# Substitutions in a nanobody against ribosomal protein bS6

The target is bacterial small ribosomal subunit protein bS6.

Target sequence: MTKRRKKLKNYEVLTVFKASLDADEIDKNLSKIEENVNKFEGKIVKVEKIGRKKLAYDIQKFSDGYFVNQIVALPAEKVKEFRRMLKLNDNILRIMLLDITEKAAV

Starting nanobody, numbered sequentially along the chain: QVQLVESGGGLVQPGGSLRLSCAASGFTLRIAWMNWYRQVPGQGLEWVTSIDIDDEKEYADSVKGRFTVSRDNPKSTVSLQMNSLKPEDTGVYYCMAIQLGYGVRFHWGQGTQVTVSS

Backbone model:
């Protein structure tokens, strides 16, 4: 009858997108990320569009990368698959993923 | 208070080596994406290398095979071993942290001068 809920952990996920993406393309990528998080029986808790950050002009292929930070609730057993899916996205240059379950006071 | 302090710069001949150090305080180094940048004379700021929270390392094409980045989390230091130095490596080297944990914060050190000259 009642399905036992998976225990969700909170992760801080910093994603750096190609600077060449426009606002609509960023939003499409974020929507796709949310879609996949939902498929993993997780939840997007918070999205912060940090925006373009000037790391250095000579990170030129990625000099103005678009930074998005998210708090994502996921079953721990789905984190590796989630990370892999992000790494397969050609629009994403870098991913930092941190377990913040105790520290996710939003 | 967050602070990044670079050291180890100096004057070296072409082909020589230097080891830079970045001492971090006021935040947990283990959960920071650490980067090295350099300001080259007559040019802008240039990314050199990074080491992320999983110890995955990346290098600019111009330094691959010559530079090695490493991190000692207990000592709260990041090191940059620079071998086979060239005049083109001359510049001010900066440590930069992208700190995670309850949001993202960016911190810059004050830099250390590296001069490669015969």
């Amino acid at each position: 009858m009642t399905k036992r809920r998976k225990k969700l952990k909170n992760y801080e996920v910093l994603t750096v997108f190609k600077a060449s993406l426009d606002a609509d393309e960023i939003d499409k990528n974020l929507s796709k990320i949310e879609e996949n998080v939902n498929k993993f029986e997780g939840k997007i808790v918070k999205v912060e569009k940090i925006g373009r950050k000037k790391l250095a002009y000579d990170i030129q292929k990625f000099s103005d990368g678009y930074f998005v930070n998210q708090i994502v609730a996921l079953p721990a057993e789905k984190v590796k698959e989630f990370r892999r899916m992000l790494k397969l996205n050609d629009n994403i240059l870098r991913i930092m993923l941190l377990d913040i379950t105790e520290k996710a006071a939003v | 208070q967050v602070q990044l302090v670079e050291s180890g710069g100096g004057l070296v001949q072409p082909g020589g080596s230097l080891r830079l150090s970045c001492a971090a305080s006021g935040f947990t180094l283990r959960i920071a994406w650490m980067n090295w940048y350099r300001q080259v004379p007559g040019q802008g700021l240039e990314w050199v290398t990074s080491i992320d929270i999983d110890d995955e390392k990346e290098y600019a094409d111009s330094v691959k095979g010559r530079f090695t980045v490493s991190r000692d989390n207990p000592k709260s230091t990041v090191s940059l071993q620079m071998n086979s130095l060239k005049p083109e490596d001359t510049g001010v080297y900066y440590c930069m942290a992208i700190q995670l944990g309850y949001g993202v914060r960016f911190h810059w050190g004050q830099g250390t001068q590296v001069t490669v000259s015969s």

All structures and binding outcomes here are computer predictions, not measurements.

## D52N, E56L, Y102V

Q: In the starting template, CDR2 residues D52 and E56 form salt bridges with target R94 and K87, while CDR3's Y102 lies against target K103–A105. Can these substitutions be regarded as beneficial?

A: No, they are predicted to be highly detrimental. The pose shifts, both bridges disappear, and V102 only grazes the target. Losing charge pairing and aromatic packing together probably explains the decline.

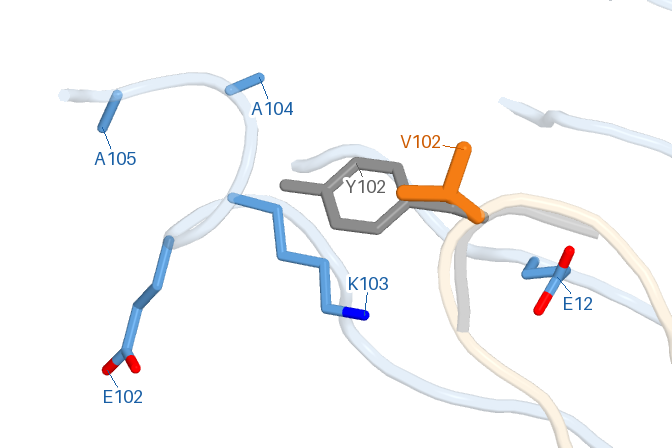
Y102V near target E12 and K103–A105, with the old side chain gray, the new orange and target residues blue. Each close-up shows one of several predicted models, with close polar atoms joined by dashes; the description keeps to bonds found in a majority of the models.

## S50A, L100F, Y102F

Q: Binder S50 hydrogen-bonds to target R94, and L100 rests on target M96 and L98. What is the verdict on replacing both along with Y102: help, hindrance or neither?

A: A major predicted hindrance. A50 loses the hydrogen bond. F100 reaches target L14 while binder V104 loses it, suggesting that the ring displaces its neighbour.

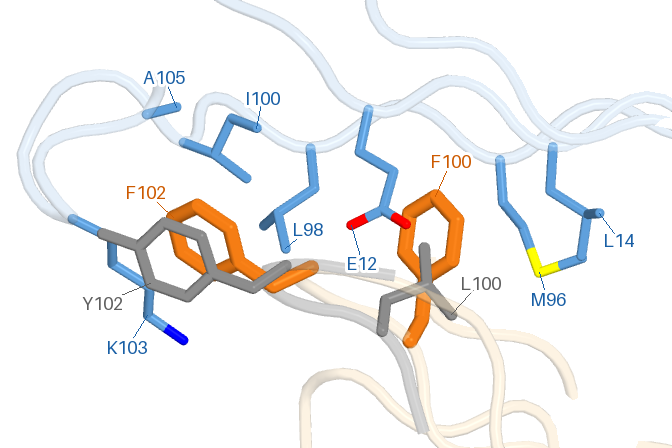
Y102F and L100F near target E12, L14, M96 and K103.

## W33Q, L100K, G103Y

Q: CDR1's W33 covers target V16, R94 and M96 near binder L100, and G103's backbone hydrogen-bonds to target E12. How does this mutant look?

A: Very poor; predicted binding deteriorates sharply, and no reliable pose emerges. Polar side chains probably suit the hydrophobic patch around target M96 badly.

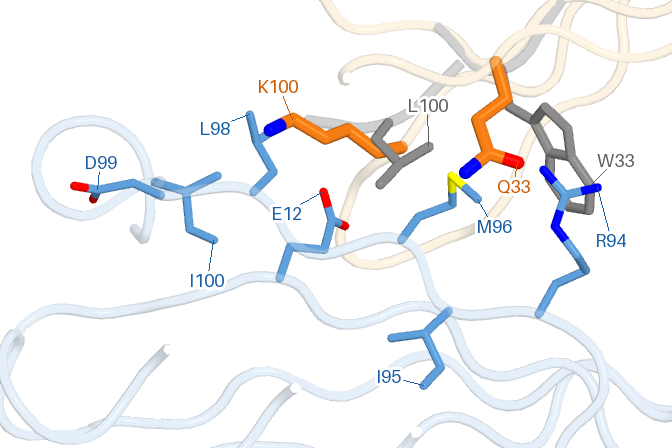
W33Q and L100K overlaid on the template pose, near target R94, M96 and L98.

## D54Q, E58Y, I98A

Q: Binder D54 and E58 pair with target R83 and R94, while I98 brushes target L14 and F67. Should we expect improvement?

A: Yes, improvement is expected, and this mutant becomes the template. Q54 hydrogen-bonds to target R83, Y58 hydrogen-bonds to target K87 and lies against R94, and A98 remains peripheral.

The pose shifts, and binder D52 trades target R94 for R83. Framework Y37 now packs against target D64, and framework L45 makes backbone hydrogen bonds with target K61 and S63. This broader interface may outweigh the lost salt bridges, though no single substitution can be credited.

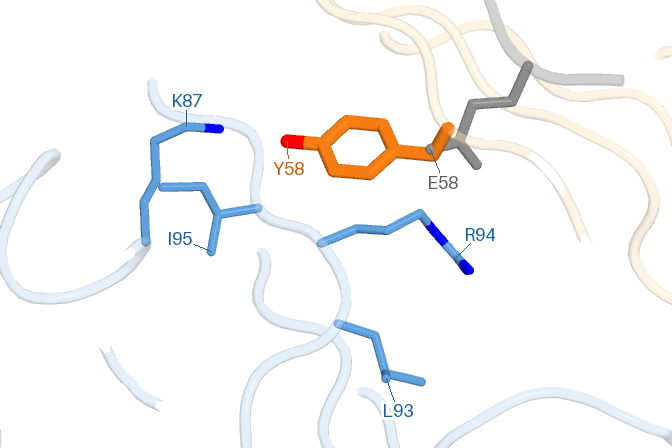
E58Y near target K87, L93, R94 and I95.

## S50T, G101V, Y102I

Q: Binder S50 now just grazes target R94. G101 and Y102 bond through their backbones to target E12, and Y102 also contacts target N10, I71 and I100. Does this mutant weaken the interaction?

A: Yes, the predicted interaction weakens greatly, and the placement is uncertain. Two β-branched residues may distort the loop that holds target E12.

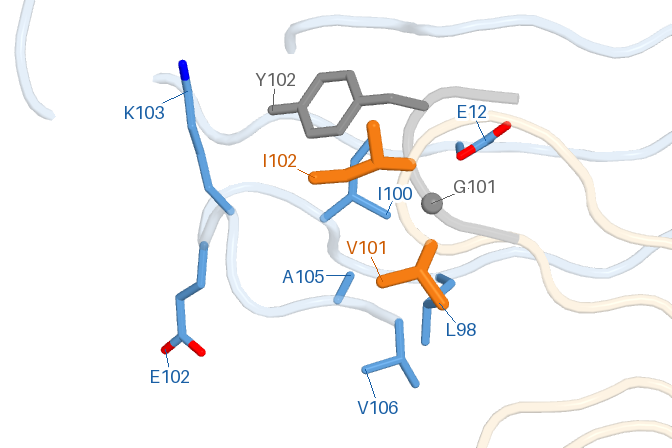
Y102I and G101V overlaid on the template pose, near target E12, I100 and K103.

## Y58P, L100Y, Y102H

Q: Binder Y58 contacts target K87 and R94, L100 nestles among target E12, L14, M96 and L98, and Y102 hydrogen-bonds to target N10. Are these substitutions beneficial?

A: No, they are modelled as severely detrimental, with no dependable pose. Proline cannot reproduce tyrosine's side-chain hydrogen bond, and Y100 may crowd its site.

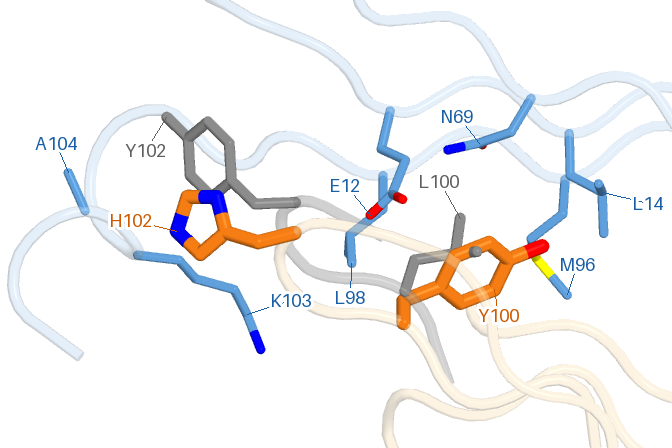
L100Y and Y102H near target E12, L14, M96 and L98.

## I31Y, A32S, Y58R

Q: In CDR1, I31 touches target L98 and A32 skims target M96; CDR2's Y58 hydrogen-bonds to target K87. Help, hindrance or neither?

A: A large hindrance, by prediction. Y31 adds contact with target K103, and R58 bonds to target L93's backbone. However, R58 sits near target R94, where like charges probably repel, and several framework contacts vanish.

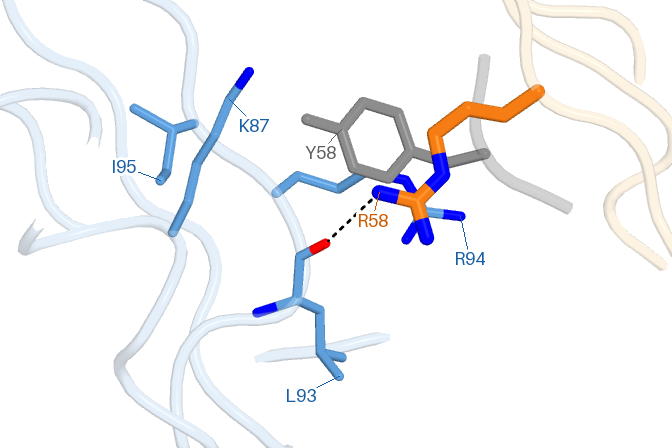
Y58R near target K87, L93 and R94.

## Q54K, G103R, V104I

Q: Binder Q54 bonds to target R83, G103 bonds to target E12, and V104 fits against target L14, I50 and N69. How does binding look?

A: Poor; it is predicted to fall steeply, with no convincing pose. Lysine could repel target R83, and the larger CDR3 residues may lack room.

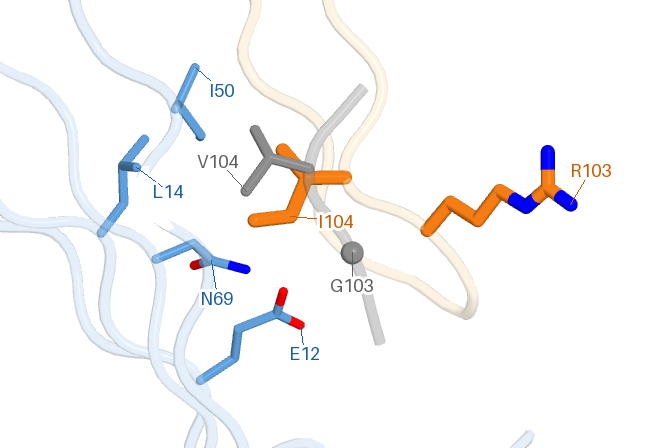
V104I and G103R overlaid on the template pose, near target E12, L14 and I50.

## I53V, G103A, R105Y

Q: Binder I53 touches target M96, G103 holds target E12, and R105 has no stable contact. Should the binder improve?

A: No, expect a large decline. Without a trustworthy pose the cause is unclear, but position 103 may need a backbone shape that favors glycine.

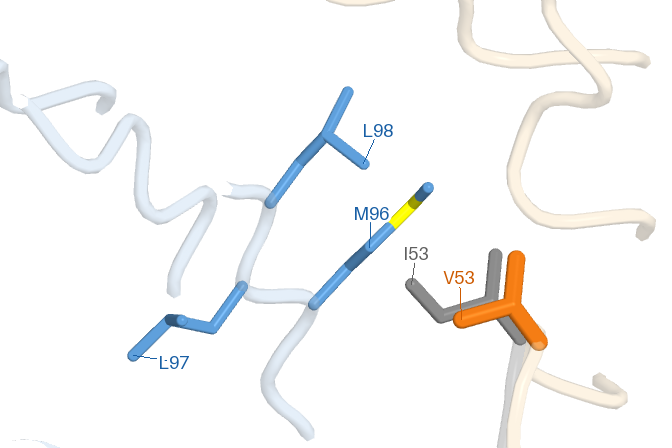
I53V overlaid on the template pose, near target M96, L97 and L98.

## D52E, G101D, Y102S

Q: Binder D52 pairs with target R83, while G101 and Y102 grip target E12. Does this mutant weaken the interaction?

A: Yes, drastically in the model, leaving the pose unresolved. D101 would bring negative charge near target E12, and serine would forfeit the ring's packing.

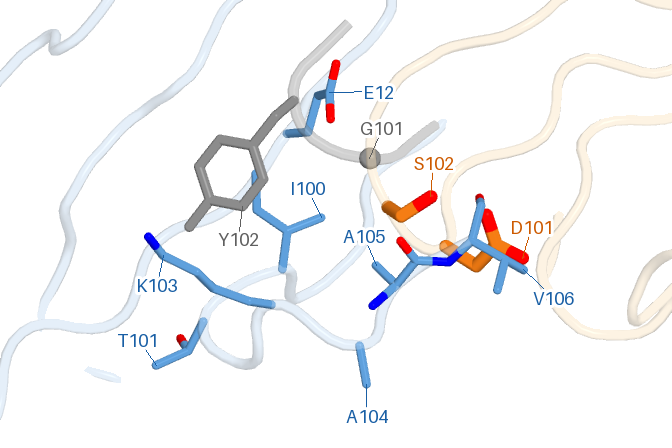
Y102S and G101D overlaid on the template pose, near target E12, I100 and K103.

## D52Q, E56V, R105L

Q: Binder D52 and E56 both pair with target R83, E56 also reaches target K87, and R105 has no steady partner. Is replacing them beneficial?

A: No, it is predicted to be very detrimental, and no credible pose forms. Removing both acids probably leaves the target's basic helix poorly matched.

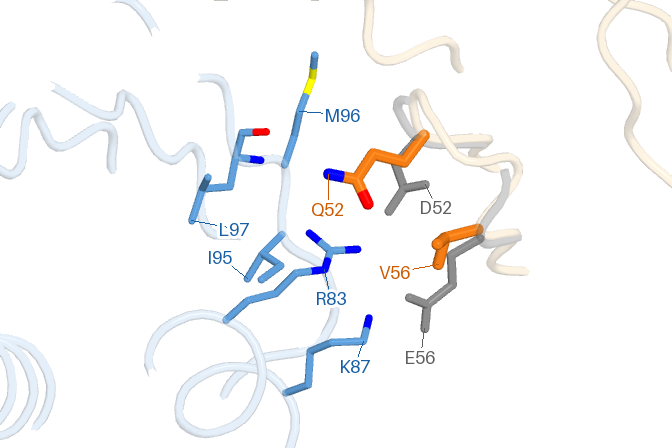
D52Q and E56V overlaid on the template pose, near target R83 and K87.

## I31Y, V104K, F106W

Q: Binder I31 touches target L98, V104 meets target L14 and I50, and F106 lies against target I50, L55 and F67. What is the verdict?

A: A severe predicted hindrance, with placement in doubt. Burying lysine against this hydrophobic surface is probably costly, and tryptophan may be too bulky.

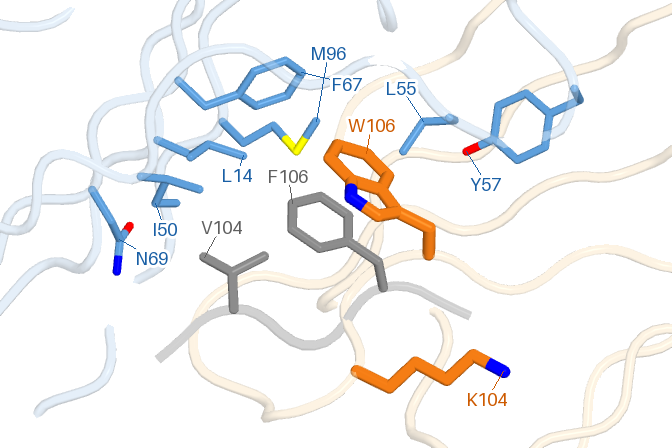
F106W and V104K near target L14, I50, L55 and F67.

## W33S, E56Y, L100S

Q: Binder W33 and L100 both cover target L14 and M96, while E56 bridges target R83 and K87. How does this mutant look?

A: Poor; computed binding collapses, with no settled pose. Two serines would likely leave the hydrophobic patch uncovered, and tyrosine cannot form salt bridges.

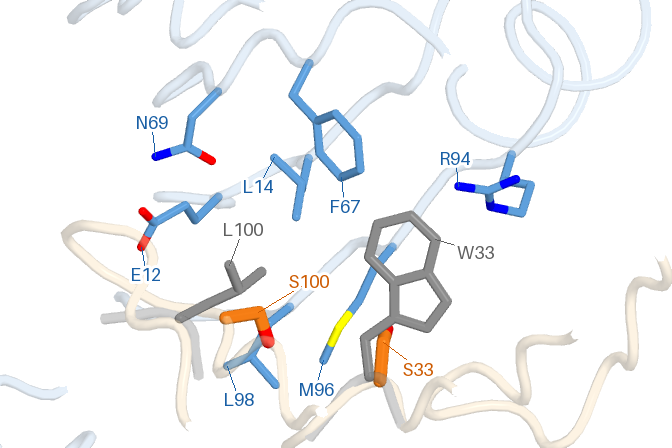
W33S and L100S overlaid on the template pose, near target L14, M96 and L98.

## D52G, G103T, V104S

Q: Binder D52, G103 and V104 contact target R83, E12 and L14, respectively. Should we expect improvement?

A: No, expect a steep decline; the pose is unreliable. Threonine may strain the loop, while serine offers little hydrophobic packing.

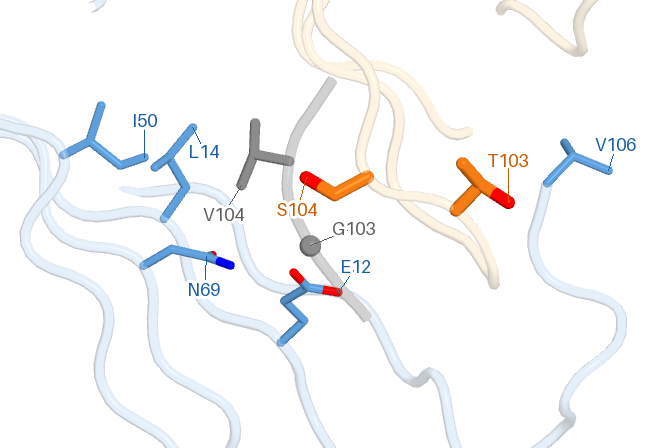
V104S and G103T overlaid on the template pose, near target E12, L14 and I50.

## L100Y, G101A, Y102R

Q: These consecutive CDR3 residues all contact target E12, with L100 also covering target M96. Does replacing them weaken the interaction?

A: Yes, the modelled interaction is far weaker, without a well-defined pose. Arginine could in principle pair with target E12, but the loop's original shape probably matters more.

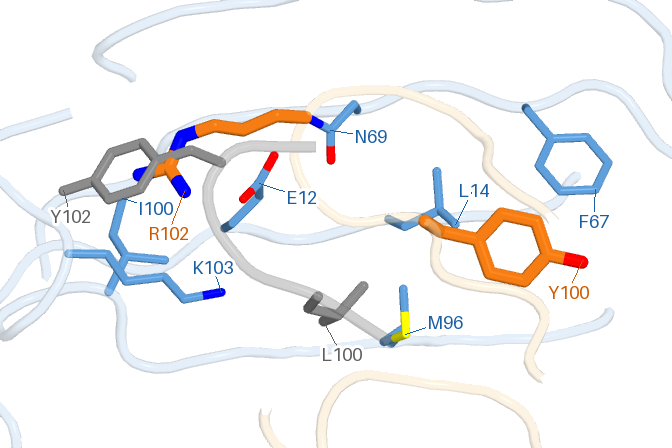
Y102R and L100Y near target E12, L14, M96 and I100.

## W33F, D52E, I53V

Q: Binder W33 covers target L14, V16, R94 and M96, D52 pairs with target R83, and I53 touches target M96. Are these substitutions beneficial?

A: Yes, they are predicted to be beneficial, and the mutant becomes the template. F33 exchanges target V16 for I95, E52 gives up the salt bridge and joins V53 against target M96, and Y58 gains a hydrogen bond to target I95's backbone.

The smaller ring may allow a closer fit, though its effect is not isolated. D52E and I53V each appeared in a much poorer mutant, so the accompanying CDR3 substitutions were probably responsible there.

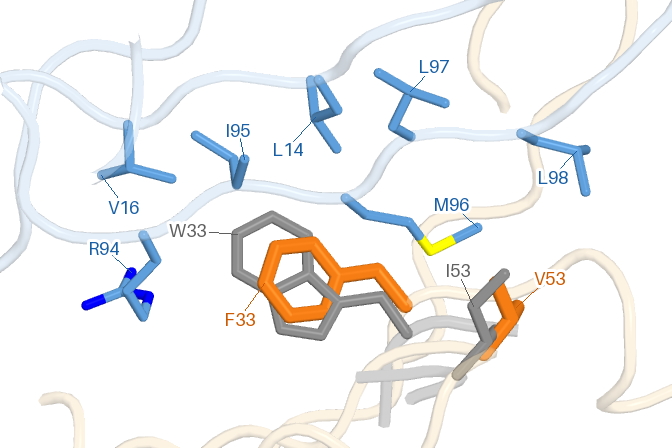
W33F and I53V near target L14, R94, I95 and M96.

## What bS6 wants from a binder

The best design carries W33F, D52E, I53V, D54Q, E58Y and I98A, and is predicted to bind better than the start.

Final sequence: QVQLVESGGGLVQPGGSLRLSCAASGFTLRIAFMNWYRQVPGQGLEWVTSIEVQDEKYYADSVKGRFTVSRDNPKSTVSLQMNSLKPEDTGVYYCMAAQLGYGVRFHWGQGTQVTVSS

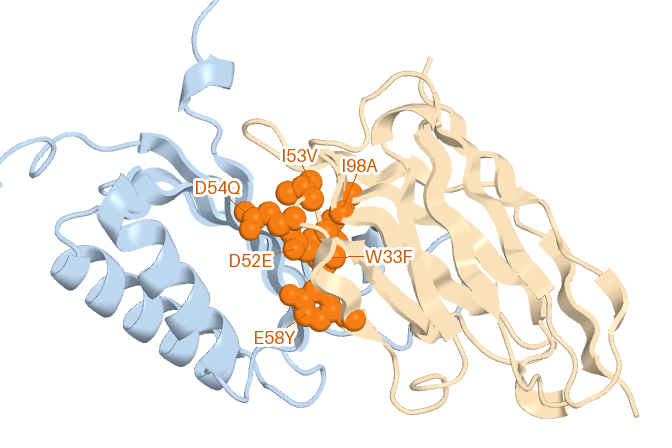
The final complex, with the target pale blue, the binder pale orange and substituted side chains as orange spheres.

Because substitutions came in threes, individual preferences are inferences. The predictions favor hydrophobic cover for the target's strands: an aromatic at binder position 33, leucine at 100, valine at 104 and phenylalanine at 106. They favor keeping binder G101, Y102 and G103, whose backbones hold target E12.

Facing target R83, K87 and R94, they favor an acid at binder 56 and neutral hydrogen-bonding residues, glutamine at 54 and tyrosine at 58. Framework Y37, L45, W47 and W108 extend the interface along target L55–D64.

They disfavor positive charge facing those basic residues, polar side chains on the hydrophobic patch, extra bulk at binder 100, and replacement of either CDR3 glycine.